# Side-chain recognition between a minibinder and an acetyltransferase

Target sequence: MSEIKIRDAAFARTYADIHSACFSHGWNESTMRQMLLMPGAVGLIAYNRDEPVGIVMYAYSPEQADIVTFGVLPPYRGKHVSDELIEESFRFLAEKGIKEVFLEVAVDNEHAIALYQRHGFKEVGRRPDYYVRGDVKTDAFVMRIEL

Starting minibinder, 94 residues: MKYRAYYEKDGDERYLEIDVYPNDDDSFTIKLSDFDADDDDPLDELEANVFSPPDPEFMRQMAKMMALQFLAYLGVDDVDELELELVDDDDDDQ

Structure prediction before any mutation:
């Protein structure tokens, strides 16, 4: 069971380290710091025995939030860290009065889609050729949950 | 709304042009174009849709978020504070 903590721009290096370990085009500390300093931004970090192992970041308006990035280090996938991050973030967002959350996910990312569906996300749209990296183009589902 | 965000890459002056406009369906579009100061045509472009009502402050926030992501994609990692400057949309706040 991980501990989930809200962490601001002071932890930008931690967000950057995890992001770079999760994604081929990692965002650096300066990018993370600037995003986390925005008034409608919030980040959460999952810890396994004081080791940071996962992140999620949202951008939100008074009633709606979007997932900006979400990543869990590969050794910690399938161990409920992603579920705990989502659950704690929903508690925080609902407390702020947020009514719904949106995200985009690659249509072939079966693991992430299953995770989002078991937390109540529903597909509400599809963006063709949304993820373009090198020669590969992949559609994204747009998914939504009402909190 | 249209913003510019100036940055430097490889010693050259560059800027992003960022168009943000509401759609008909409680969403808004962000269009980013990367320019060298000496060129009239964009070097690269990105377009995204955000499923959220077009609240002006949230639109500006998302524009900055997308600009930071676009710069990371372009390999630009030395911008300490990205400033979005409003362009072509004089503030006639009433």
């Amino acid at each position: 069971m991980s501990e989930i903590k809200i962490r601001d721009a002071a932890f930008a290096r931690t967000y950057a380290d995890i992001h770079s370990a999760c994604f081929s085009h990692g965002w650096n500390e300066s990018t993370m710091r600037q995003m986390l300093l925005m008034p409608g931004a919030v980040g959460l970090i999952a810890y396994n025995r004081d080791e940071p192992v996962g992140i999620v970041m949202y951008a939100y308006s008074p009633e709606q939030a979007d997932i900006v990035t979400f990543g869990v280090l590969p050794p910690y996938r399938g161990k409920h860290v992603s579920d705990e991050l989502i659950e704690e973030s929903f508690r925080f967002l609902a407390e702020k009065g947020i009514k719904e959350v949106f995200l985009e996910v690659a249509v072939d990312n079966e693991h992430a889609i299953a995770l989002y569906q078991r937390h109540g996300f529903k597909e509400v749209g599809r963006r063709p050729d949304y993820y373009v990296r090198g020669d590969v183009k992949t559609d994204a589902f747009v998914m939504r949950i009402e909190l | 709304m249209k913003y510019r965000a100036y940055y430097e890459k490889d010693g050259d002056e560059r800027y992003l042009e960022i168009d943000v406009y509401p759609n008909d369906d409680d969403s808004f579009t962000i269009k980013l174009s990367d320019f060298d100061a000496d060129d009239d045509d964009p070097l690269d472009e990105l377009e995204a849709n955000v499923f959220s009502p077009p609240d002006p402050e949230f639109m500006r926030q998302m524009a900055k978020m997308m600009a930071l992501q676009f710069l990371a994609y372009l390999g630009v990692d030395d911008v300490d504070e990205l400033e979005l400057e409003l362009v072509d949309d004089d503030d006639d706040d009433q």

The target is [ribosomal protein bS18]-alanine N-acetyltransferase from Alphaproteobacteria. Its site combines nonpolar side chains, including W27, M35, M38, A59 and F102, with charged ones such as D66 and R127. The binder meets it with helix 1, strand 4 and neighboring loops. Every structure and every effect on binding described here comes from computation rather than experiment.

## 1. E47S

Binder E47, on strand 4, has no persistent contact with the target. With E47S, the binder is predicted to bind much as before. The serine grazes target Y130; nearby packing increases, but binder N49 loses its backbone hydrogen bond to target R127. These shifts may cancel. The starting design remains the current lead.

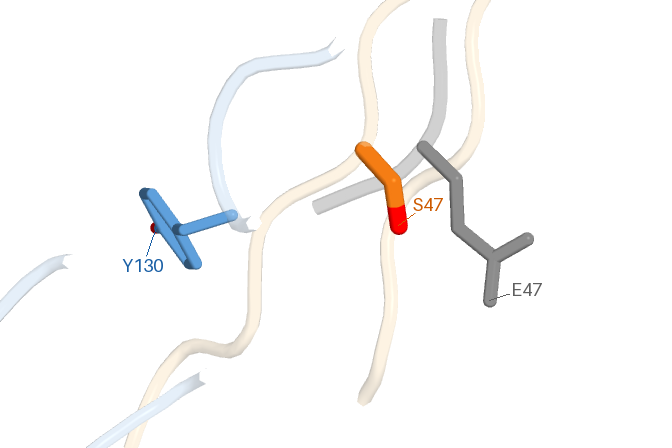
E47S beside target Y130, with the old side chain gray, the new one orange and target residues blue. These views use one predicted model apiece and draw its polar contacts as dashes; a bond that most other predictions lack is treated as absent in the text.

## 2. V50F

Binder V50, also on strand 4, only brushes target D66 and R127. The V50F candidate is computed to bind about as strongly as the current lead and is not kept. Phenylalanine makes the same marginal contacts, so its extra bulk apparently finds little to cover.

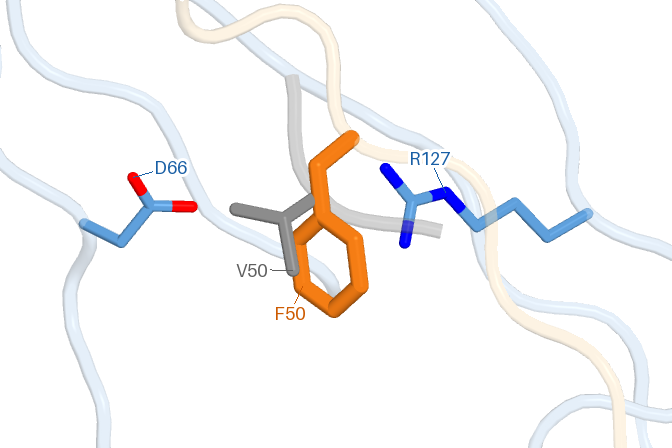
V50F with target D66 and R127.

## 3. Q69M/A72L

In binder helix 1, Q69 rests against target W27 and M35, while A72 just reaches that tryptophan. Variant Q69M/A72L shows a large predicted loss in affinity and is dropped. No reliable bound arrangement emerges. Crowding near target W27 is conceivable, but neither swap can be blamed individually.

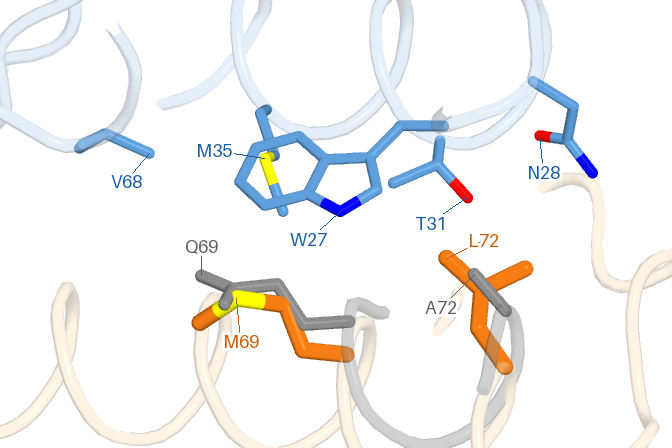
Q69M/A72L with target W27, N28, T31, M35 and V68.

## 4. L46M/E47S/A48G/N49D

On binder strand 4, L46 and E47 make no lasting target contact, A48 skims target R127, and N49 forms a backbone hydrogen bond to it. L46M/E47S/A48G/N49D improves predicted binding and becomes the current lead.

Binder D49 now forms a salt bridge with target R127, and binder F51 settles against the same arginine. The other swapped residues stay clear of the target. Charge pairing is the likeliest explanation, although N49D is never tested alone.

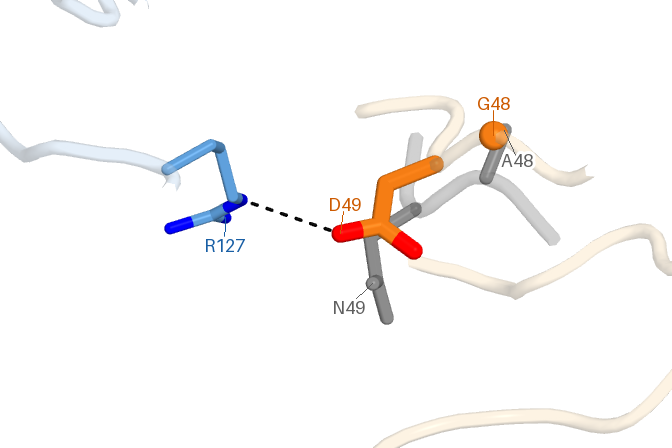
N49D and A48G with target R127.

## 5. M65V/L68E/Q69R/V79N

The binder's helical M65, L68 and Q69 cover the patch around target W27, M35 and M38, while the backbone of loop residue V79 bonds to target S30 and Q34. Applied to the current lead, M65V/L68E/Q69R/V79N yields a far looser predicted binder, which is discarded. Its placement is too uncertain to assign contacts. Shrinking a hydrophobic side chain while adding long, charged ones may spoil the fit to this largely nonpolar patch.

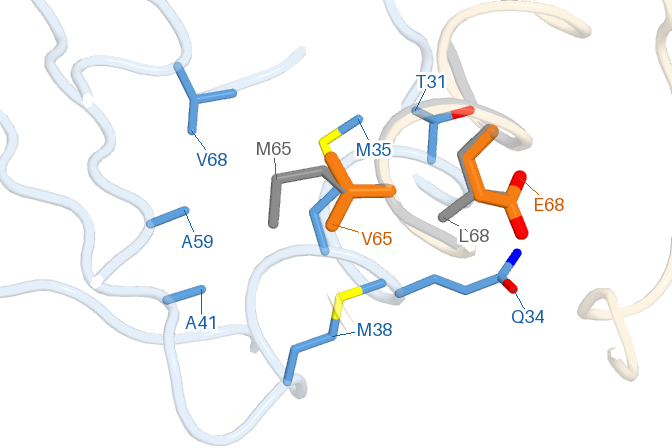
M65V and L68E laid onto the earlier design's pose, with target residues including Q34, M35, M38 and A59.

## 6. Y73R

Binder Y73, late in helix 1, lies against target H25. With Y73R, the binder is expected to bind less avidly, so tyrosine stays. Arginine retains the histidine contact, while packing shifts around binder Q61 and M65. An aromatic ring may suit this spot better than a flexible cation, particularly with target R133 nearby.

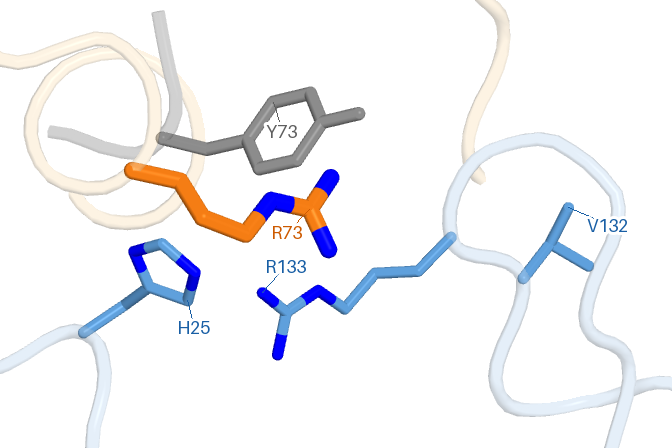
Y73R with target H25, V132 and R133.

## 7. A72P

Binder A72, in helix 1, lightly contacts target G26 and W27. The A72P candidate is modelled to bind more weakly than the current lead and is set aside. Proline still grazes target W27, but binder Q61 loses its packing against target P39. Lacking an amide hydrogen, proline probably disturbs the helix.

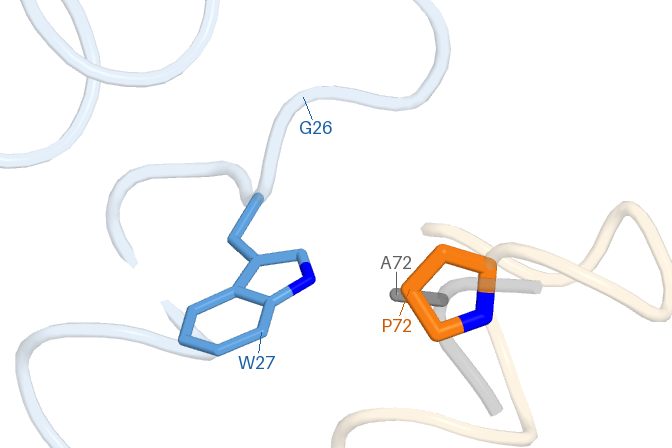
A72P with target G26 and W27.

## 8. M62R

Binder M62, in helix 1, sits against A59 on a target strand. Variant M62R gives a predicted gain in affinity and becomes the current lead.

Arginine preserves that contact and adds a salt bridge to target D66, with some repacking of binder Q61 and M65. Its aliphatic stem apparently substitutes for methionine while its charged tip reaches a carboxylate. Because this swap is made alone, the gain can be assigned to it.

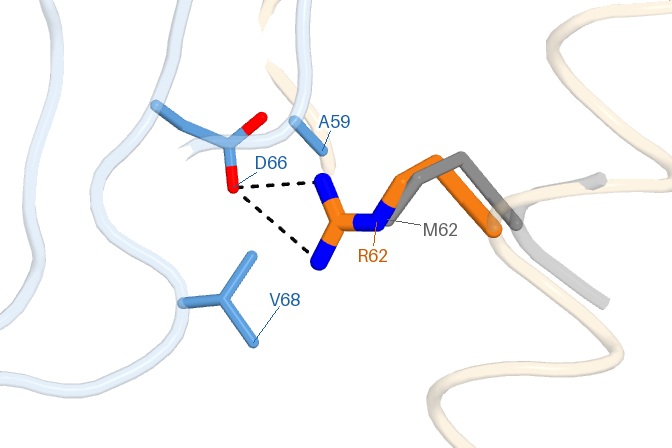
M62R with target A59, D66 and V68.

## 9. Y73R

In the lead carrying R62, binder Y73 still leans on target H25. Here Y73R again weakens predicted binding and is rejected. The histidine contact survives, and other packing is both gained and lost. The contacts offer no clear cause, though the repeat suggests a local preference for tyrosine.

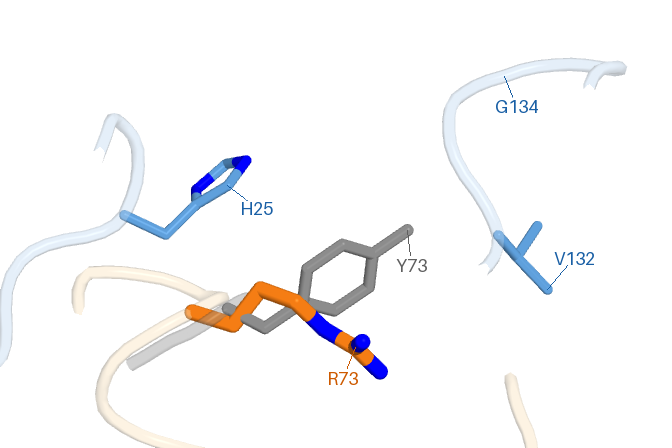
Y73R with target H25, V132 and G134.

## 10. A72P

Binder A72 now nestles against target W27. A72P, applied to this lead, yields a looser binder in the prediction, so alanine is retained. Proline keeps the tryptophan contact, but despite gains elsewhere, binder F58 parts from target A59 and binder Q61 loses its hydrogen bond to the target G40 backbone. These distant losses are consistent with a distorted helix.

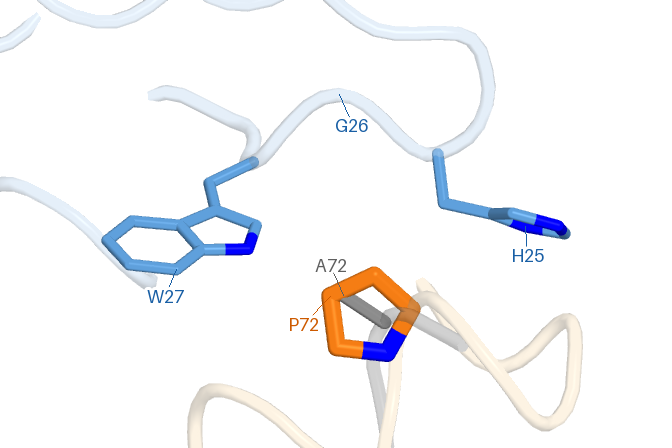
A72P with target H25, G26 and W27.

## 11. E81D

Binder E81, in the loop after helix 1, has only glancing contact with target Q34. With E81D, the binder is expected to bind about as before, and the lead is unchanged. Aspartate keeps both the charge and the faint contact, suggesting that side-chain length matters little here.

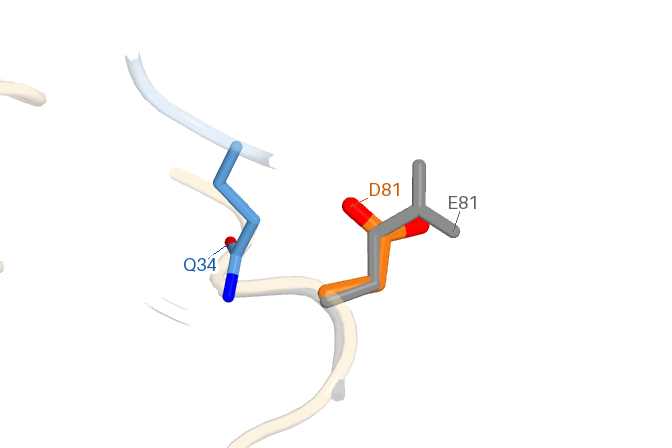
E81D with target Q34.

## 12. F58Y/Q69D

In binder helix 1, F58 lies across target A59, Y60 and S61, and Q69 contacts target W27. The F58Y/Q69D candidate is computed to bind more strongly than the current lead and replaces it.

Binder Y58 stays against target Y60 and S61 and adds a hydrogen bond to the Y60 backbone. Binder D69 both touches and hydrogen-bonds to target W27, plausibly through the indole NH. Each swap thus adds a polar bond at an existing contact; either or both could account for the gain.

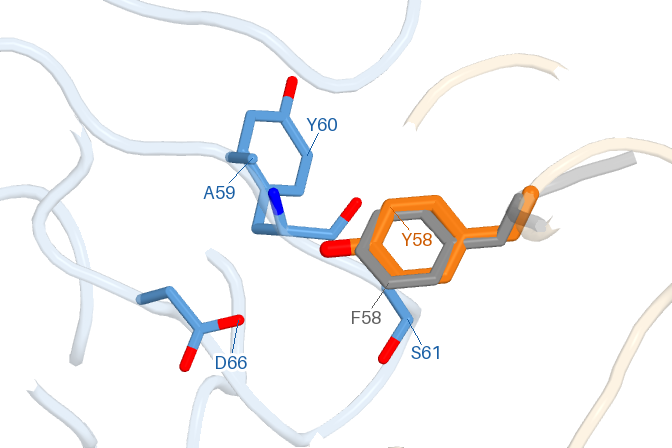
F58Y with target A59, Y60, S61 and D66.

## 13. M66Y/Y73R

Binder M66, in helix 1, has no stable target contact, whereas Y73 now lies against target H25 and R133 and hydrogen-bonds to the backbone of target V132. Variant M66Y/Y73R shows essentially no change in predicted affinity and is not adopted.

Binder Y66 brushes target Y130, and binder R73 trades the tyrosine's contacts for a backbone hydrogen bond to target H25. Either M66Y or the altered lead may offset the earlier cost of arginine.

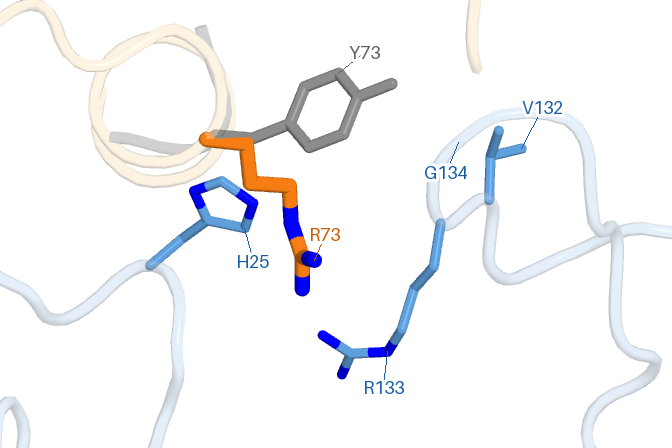
Y73R with target H25, V132, R133 and G134.

## 14. L68I/D69N/A72P/Y73P

Along binder helix 1, L68 contacts target Q34 and M35, D69 bonds to target W27, and A72 and Y73 adjoin target H25. L68I/D69N/A72P/Y73P greatly weakens predicted binding and is dropped. The complex cannot be modelled with confidence. Consecutive prolines probably break the helix, though the other swaps may contribute.

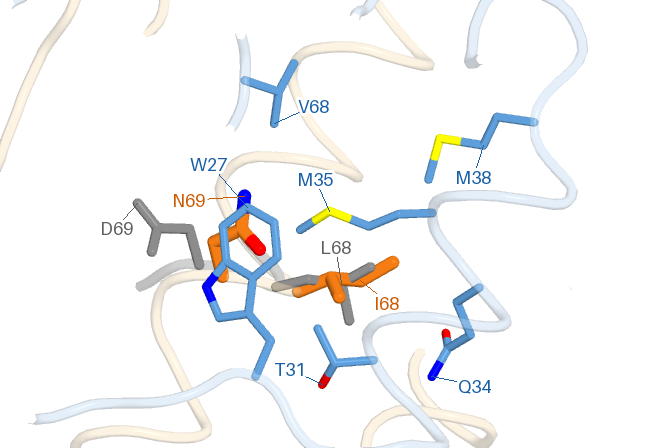
L68I and D69N laid onto the earlier design's pose, with target residues including W27, Q34 and M35.

## 15. L74I/E81N

Binder L74, in helix 1, lacks a regular target partner, and loop residue E81 only skims target Q34. Applied together, L74I/E81N yields a binder predicted to be roughly equivalent to the current lead, which stands. Neither new residue engages the target steadily. Added packing elsewhere may balance the loss of backbone hydrogen bonds from binder V79 and L82 to target Q34.

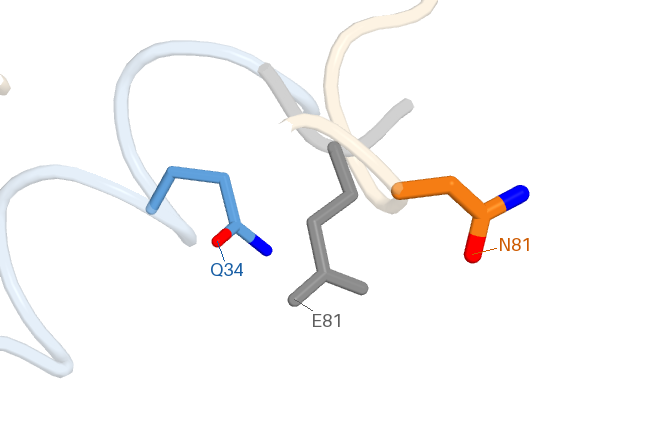
E81N with target Q34.

## What the target asks of a binder

The best design is candidate 12, which carries L46M/E47S/A48G/N49D/F58Y/M62R/Q69D and is predicted to bind far better than the start, with a confidently modelled interface.

Final sequence: MKYRAYYEKDGDERYLEIDVYPNDDDSFTIKLSDFDADDDDPLDEMSGDVFSPPDPEYMRQRAKMMALDFLAYLGVDDVDELELELVDDDDDDQ

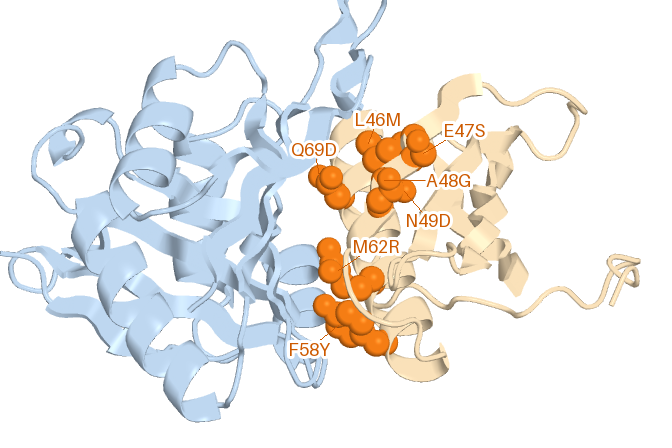
The final complex, with the target pale blue, the binder pale orange and side chains that differ from the start as orange spheres.

The predictions favor an intact helix with a hydrophobic center: binder M65 against target M38, A41 and A59, and binder L68 against target Q34 and M35. Outside the helix, binder F51 covers target F102 and V142, and the C-terminal loop offers backbone hydrogen bonds to target N28, S30 and Q34, though none of these contacts is tested in isolation.

Around that center, they favor side chains that pack while meeting a polar partner. The clearest case is arginine at binder position 62, facing target D66. Supported only as parts of combined swaps are aspartate at 49 for target R127, tyrosine at 58 for the target Y60 backbone, and aspartate at 69 for target W27.

They also favor keeping alanine at binder position 72 and, less consistently, tyrosine over arginine at 73. They disfavor proline in the helix and wholesale replacement of the face formed by positions 65, 68 and 69. The swaps tried at peripheral positions 47, 50, 74 and 81 offer little predicted benefit by themselves.